# Side-chain swaps in a nanobody against a VbhA domain protein

A phenylalanine in a loop marks the largely helical site examined here, on an antitoxin VbhA domain-containing protein from Cyanophyceae.

Target sequence: MKVEHPNELPITEAEAKELEHLKKTIERAIEDGVITRAEFETIKGSIFRQGIISASQLNREISLYRQLVADKLGTGEIFAEPPQ

Starting nanobody: QVQLQESGGGLVQAGGSLRLSCTTSGFQSPIDMVSWFRQAPGEEREFVGAIRLSDGSTDYADSVKGRFTISRDNAKNTFYLQMNSLKTEDTAVYYCAASDFDLSLYGNPLIYLYWGQGTQVTVSS

Co-folded model of the target and the binder:
């Protein structure tokens, strides 16, 4: 388990816009309480859409995914489509 | 609830071998990477190796390459770390970790969403 350091770089305007886009994408995907396999792929594509992503931005986007998707799957607040 | 559980740690003499297991259960998300990390006292967590689940490809830290091998047993949802030619510097707590993401940055612990509690490996001289 990694110890988090408080020295993240300040978020840029472009990074904040991309983070808000990711948040909205996730919120639409989990709106009905079930996230499909296609929605998982859409969310992953939003994180790695194109170009270079800074280490700070990667951390922000992974943390958001953890909070809105992984943690909620773990508590049963949302459910995933069963594997085929 | 998502769970990863390591087992197989213990005390082993230098030059010896040990096989760690990581049993996975409770995943609802599509896991794409499983990796092993280790942490010695007073040190930061160190990448050991990874396996990509889509094609079974592996990669390893230079410090263990040629000595350690990662494999999986699909029937048991179990991943193994075979450790050969062990050295005293391999002494650490070993963790398995899993990620929903298939990234070229698999040595970066930030991409791993799920972690086991760890198993101690002690290599005596």
């Amino acid at each position: 388990m990694k110890v988090e350091h408080p020295n993240e770089l300040p978020i840029t305007e472009a990074e904040a816009k991309e983070l808000e886009h990711l948040k909205k994408t996730i919120e639409r995907a989990i709106e009905d309480g079930v996230i499909t396999r296609a929605e998982f792929e859409t969310i992953k594509g939003s994180i790695f859409r194109q170009g270079i992503i800074s280490a700070s931005q990667l951390n922000r986007e992974i943390s958001l995914y953890r909070q809105l998707v992984a943690d909620k799957l773990g508590t049963g607040e949302i459910f995933a489509e069963p594997p085929q | 609830q998502v769970q990863l559980q390591e087992s197989g740690g213990g005390l082993v003499q230098a030059g010896g071998s040990l096989r760690l297991s990581c049993t996975t259960s409770g995943f609802q998300s599509p896991i794409d990477m499983v990796s092993w990390f280790r942490q010695a006292p007073g040190e930061e967590r160190e990448f050991v190796g990874a396996i990509r689940l889509s094609d079974g490809s592996t990669d390893y830290a230079d410090s263990v390459k040629g000595r350690f091998t990662i494999s999986r047993d699909n029937a048991k949802n179990t991943f193994y770390l075979q450790m050969n030619s062990l050295k005293t510097e391999d002494t650490a707590v070993y963790y398995c970790a899993a990620s929903d993401f298939d990234l070229s940055l698999y040595g970066n612990p930030l991409i791993y969403l799920y972690w086991g509690q760890g198993t101690q490996v002690t290599v005596s001289s």

In the starting model, the binder's CDR3 loop covers that phenylalanine, target F48, along with target Y65 and R66, while CDR1 lies against target F40 and L73. Numbering runs sequentially along each chain and follows no antibody scheme. All structures and binding effects are computed rather than measured, so they may be mistaken. Each mutant is made from and compared with the best design so far, called the reference.

## 1. L to E at position 113

This CDR3 swap ranks lower than the starting design. Binder L113 rests against target Y65 and R66, and with glutamate there the complex cannot be modelled reliably. An acid could in principle pair with the arginine, but the result suggests that nonpolar contact with the ring and the arginine's carbon chain is worth more.

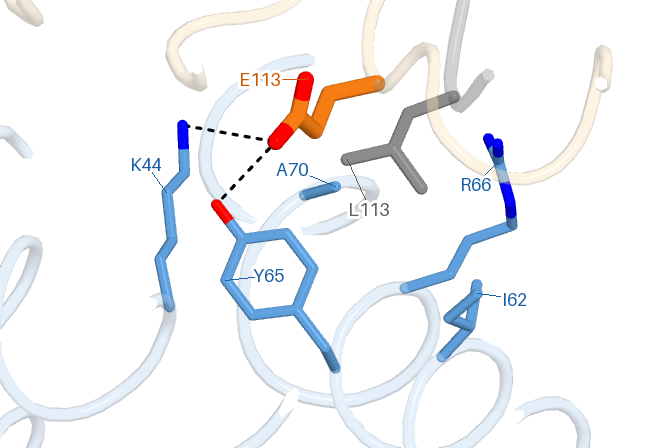
L to E at binder position 113, with the old side chain in gray, the new one in orange, and target residues including Y65 and R66 in blue. Here and below, any dashes link polar atoms that lie close in one sampled model; a bond that most other predictions lack is treated as absent in the text.

## 2. Q to I at position 28, P to R at 30, F to Y at 101

Together, these swaps are computed to be unfavorable. In the reference, CDR1 residues Q28 and P30 hydrogen-bond to the target and lie against its L73 and F40, respectively. Binder F101, in CDR3, nestles among target K44, I47, F48, I62 and Y65. A hydroxyl may suit that mostly nonpolar pocket poorly, but the mutant has no dependable placement and no single swap can be blamed.

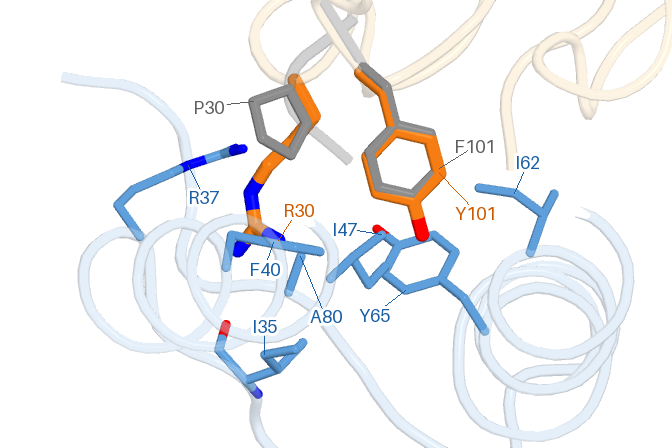
F to Y at position 101 and P to R at 30, laid onto the reference pose near target F40, I47, I62 and Y65.

## 3. P to Y at position 30, L to I at 105, Y to F at 114

Predicted affinity decreases. Before the swaps, binder P30 meets target F40, while in CDR3, L105 grazes target L58 and Y114 covers target A70. Tyrosine in place of proline is the largest change in size and might crowd CDR1, although the mutant's position on the target is too uncertain to confirm this.

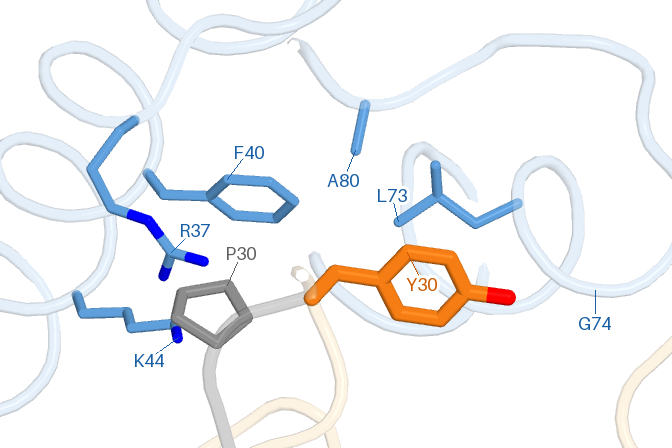
P to Y at position 30, with target F40, K44, L73 and A80.

## 4. L to T at position 103

This CDR3 mutant ranks higher and becomes the reference. Threonine touches target F48 as leucine does, but the binder shifts. Binder L105 and I111 now also reach target F48, and binder L110 reaches target L58. Hydrogen bonds are lost from binder Q28 to target A80, and from the backbones of binder P30 and D100 to target K44. The smaller side chain probably lets CDR3 close around the phenylalanine, with the added packing outweighing those bonds.

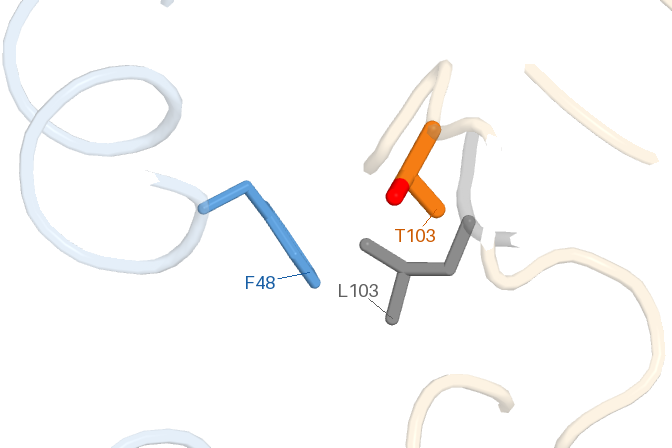
L to T at position 103, beside target F48.

## 5. P to S at position 30, L to R at 105, Y to R at 114

The mutant is far inferior by the score. In the reference, binder P30 and L105 lean on target F40 and F48, respectively, and binder Y114 only brushes target A70. No trustworthy arrangement emerges after the swaps. A charge within the nonpolar cluster around target F48 is one plausible cost, though the other swaps may contribute.

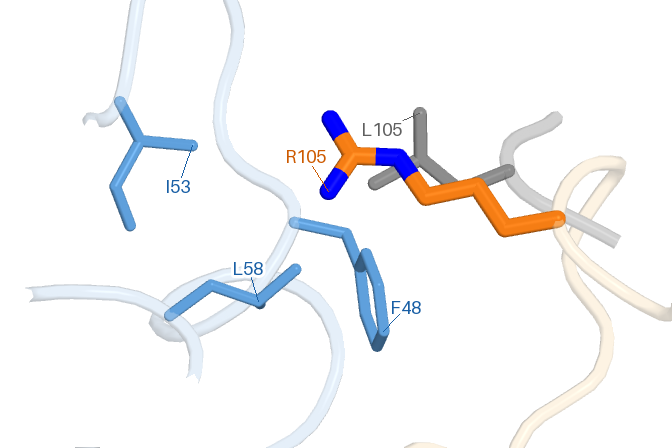
L to R at position 105, with target F48, I53 and L58.

## 6. Q to T at position 28

On its own, this CDR1 swap is expected to hurt. Glutamine makes only glancing contact with target L73 and A80, and threonine does much the same while also skimming target G74. Elsewhere, target K44 gains a salt bridge with binder D32 and a hydrogen bond with the backbone of binder D100. These contacts do not explain the decline.

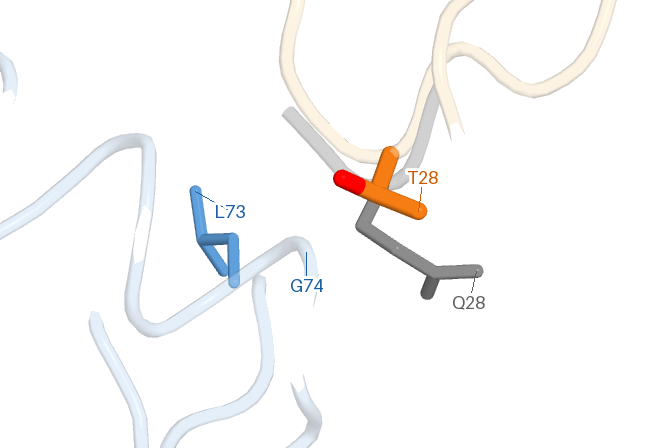
Q to T at position 28, near target L73 and G74.

## 7. L to P at position 113

Predicted affinity decreases sharply. In the reference, binder L113 both presses against target Y65 and R66 and forms a backbone hydrogen bond to that arginine. Proline has less reach, lacks an amide hydrogen and restricts the backbone, so it could disturb both interactions. The mutant yields no reliable complex in which to check this.

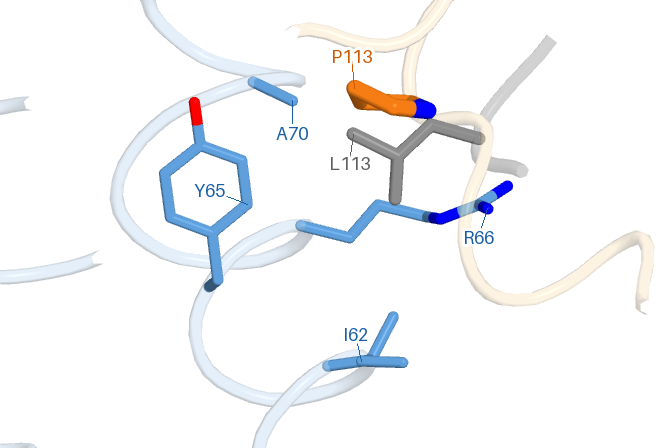
L to P at position 113, with target I62, Y65, R66 and A70.

## 8. P to T at position 30, G to T at 107, L to V at 110

This combination ranks far higher, and all three swaps pass into the new reference. Binder T30 lightly touches target F40, L73 and A80, replacing proline's firmer contact with the phenylalanine. In CDR3, position 107 has no stable target contact before or after, and V110 keeps leucine's contacts with target L58 and N59. A salt bridge appears between binder D102 and target K44. It may account for part of the gain, but cannot be traced to one swap.

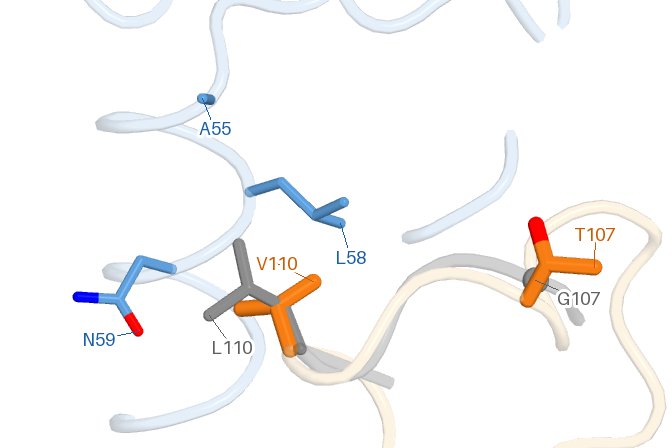
L to V at position 110 and G to T at 107, with target A55, L58 and N59.

## 9. S to E at position 29, D to S at 100, L to E at 113

The set is computed to be strongly unfavorable. Binder S29 sits loosely by target A80, E81 and P83, whereas binder D100, in CDR3, lies against target F40 and Y65 and hydrogen-bonds to the tyrosine. Serine may be too short to keep that bond, and glutamate again replaces the nonpolar binder L113. The mutant's binding mode remains unresolved.

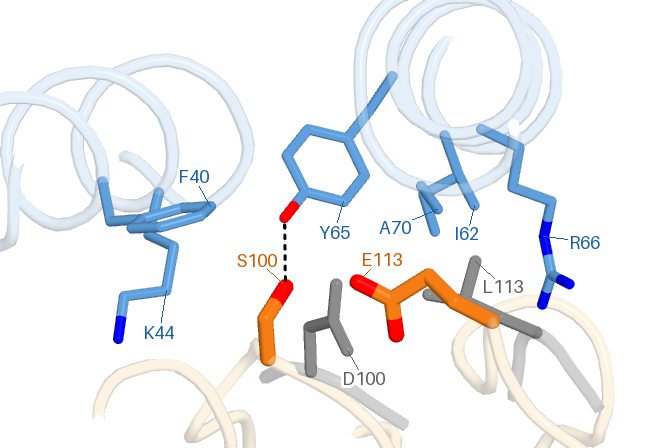
L to E at position 113 and D to S at 100, with target F40, Y65 and R66.

## 10. F to W at position 101, L to V at 105, L to D at 113

This mutant ranks far below the reference. Binder F101 occupies a pocket of target F40, K44, I47, F48, I62 and Y65, and binder L105 reaches target M1, V3 and F48. Tryptophan may overfill the pocket, valine shortens the reach, and aspartate puts a charge at position 113. Any of these could matter, and the modelled complex is too uncertain to offer clues.

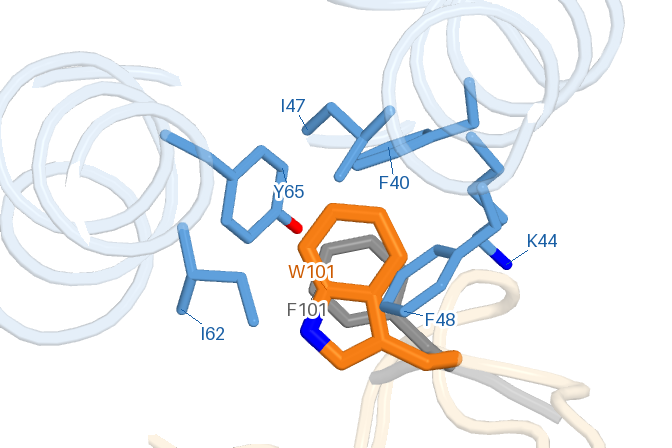
F to W at position 101, among target F40, K44, I47, F48, I62 and Y65.

## 11. L to E at position 113

Made alone in the current reference, this swap is far inferior by the score. Glutamate still lies against target Y65, but leucine's packing against target R66 gives way to a backbone hydrogen bond, and no salt bridge appears. The likely penalty is partial burial of a charge without a partner, despite the nearby arginine.

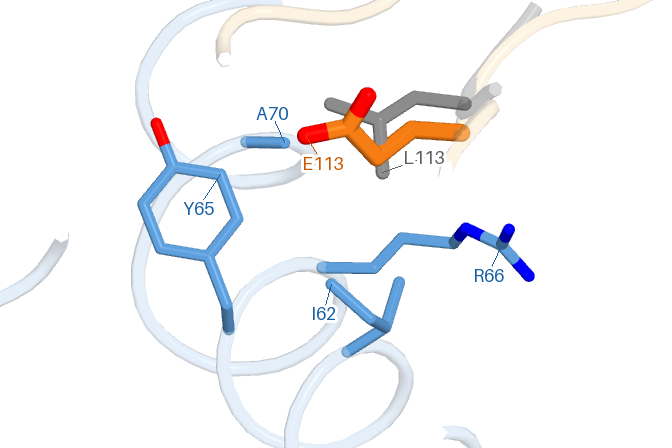
L to E at position 113, beside target I62, Y65, R66 and A70.

## 12. V to A at position 110

Predicted affinity is essentially unchanged, and the reference keeps valine. Alanine retains the contact with target L58 and gives up the one with target N59. A small nonpolar side chain therefore seems sufficient here, with the asparagine contact adding little.

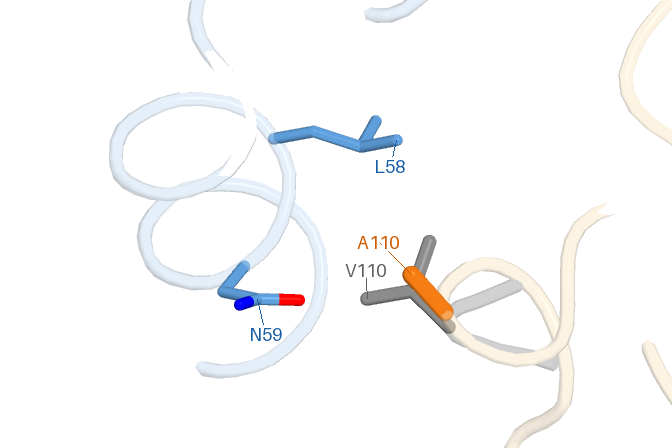
V to A at position 110, with target L58 and N59.

## 13. L to P at position 113

In this background too, proline is expected to hurt greatly, and the binder cannot be placed with confidence. Here binder L113 contacts target Y65 and R66 without the earlier backbone hydrogen bond. Lost side-chain packing or a distorted loop is thus a likelier common cause than loss of that bond.

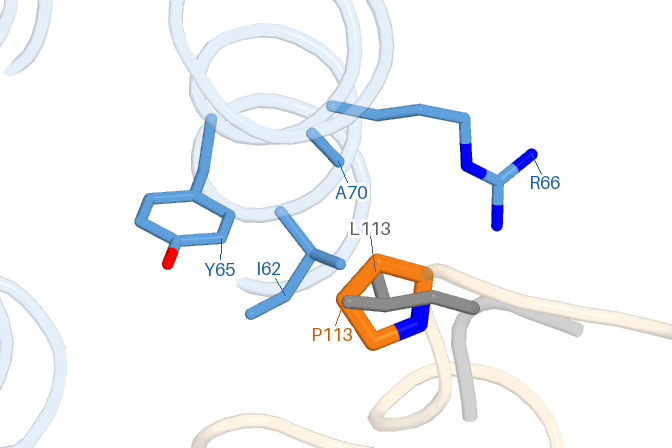
L to P at position 113, near target Y65 and R66.

## 14. I to L at position 111

This CDR3 swap ranks lower. Both isomers contact target F48, but binder F101 loses its contact with target I62. Binder T30 settles against target L73, and binder L113 gains a backbone hydrogen bond to target R66. Moving the side-chain branch may loosen the fit of binder F101 by more than those gains repay.

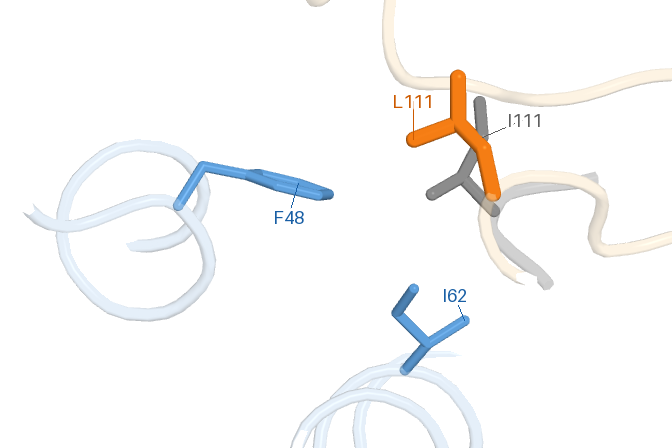
I to L at position 111, with target F48 and I62.

## 15. Q to T at position 28, T to L at 30, T to G at 107

Predicted affinity increases, and this mutant becomes the reference. Binder L30 sits firmly against target F40, L73 and A80, a nonpolar patch that threonine only skims. Binder position 28 eases away from target L73, and position 107, glycine once more, still has no lasting contact. Leucine is the most plausible contributor, since Q to T at position 28 ranks lower alone in an earlier background, but no mutant isolates it.

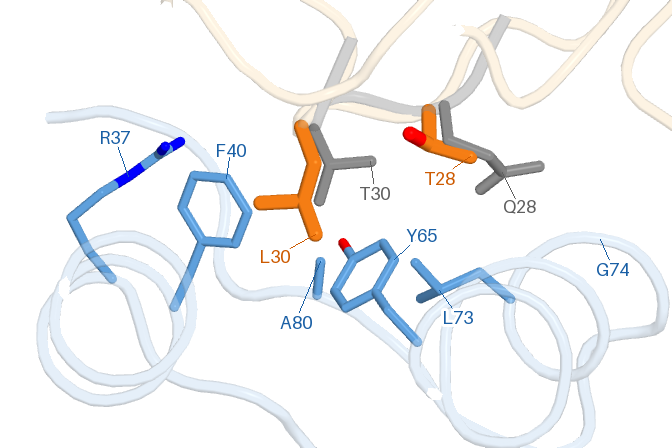
T to L at position 30 and Q to T at 28, with target F40, L73, G74 and A80.

## 16. L to S at position 30, V to S at 110, I to V at 111

These swaps are computed to be highly unfavorable, and the reference stands. They remove nonpolar surface from binder L30 at the target F40 patch, from binder V110 at target L58 and N59, and from binder I111 at target F48. Weaker packing across these sites is a reasonable inference, though no credible model of the mutant complex is available.

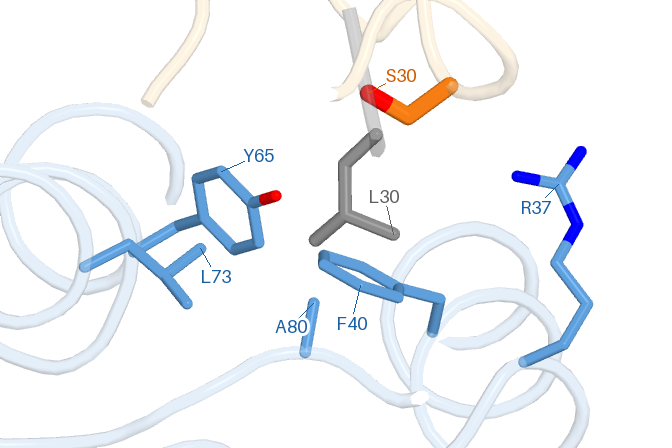
L to S at position 30, with target F40, L73 and A80.

## The best design and what the target favors

Mutant 15 is the best design overall. It ranks far higher than the start, and its interface is modelled with confidence. Its net swaps are Q to T at position 28, P to L at 30, L to T at 103 and L to V at 110.

Final sequence: QVQLQESGGGLVQAGGSLRLSCTTSGFTSLIDMVSWFRQAPGEEREFVGAIRLSDGSTDYADSVKGRFTISRDNAKNTFYLQMNSLKTEDTAVYYCAASDFDTSLYGNPVIYLYWGQGTQVTVSS

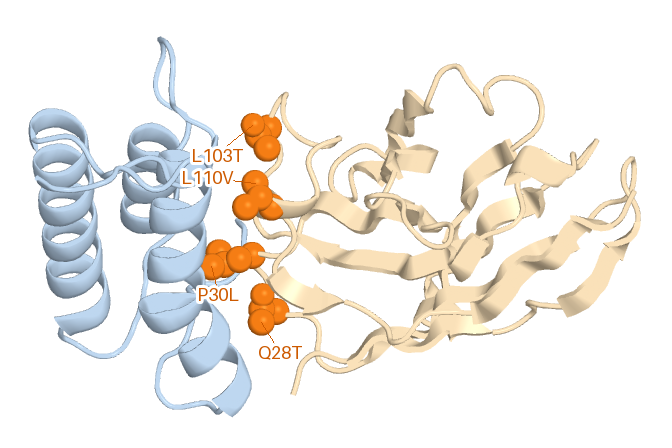
The whole final complex, with the target in pale blue, the binder in pale orange, and side chains that differ from the start as orange spheres.

The predictions favor a closely fitted, mostly nonpolar CDR3. Binder F101 fills the central pocket, and binder L113 covers target Y65 and R66. Around target F48, the preferred binder arrangement is a compact threonine at 103, leucine at 105 and isoleucine at 111, while either valine or alanine at 110 serves against target L58. In CDR1, leucine at 30 appears to suit the patch of target F40, L73 and A80. Polar contacts complete the modelled interface, notably binder D100 with target Y65 and binder D102 with target K44.

The predictions most clearly disfavor glutamate or proline at binder position 113, and they also count against leucine at 111. Larger rings at 101, arginine at 105 and serine at 30 or 100 look unpromising too, although that evidence comes only from combined swaps.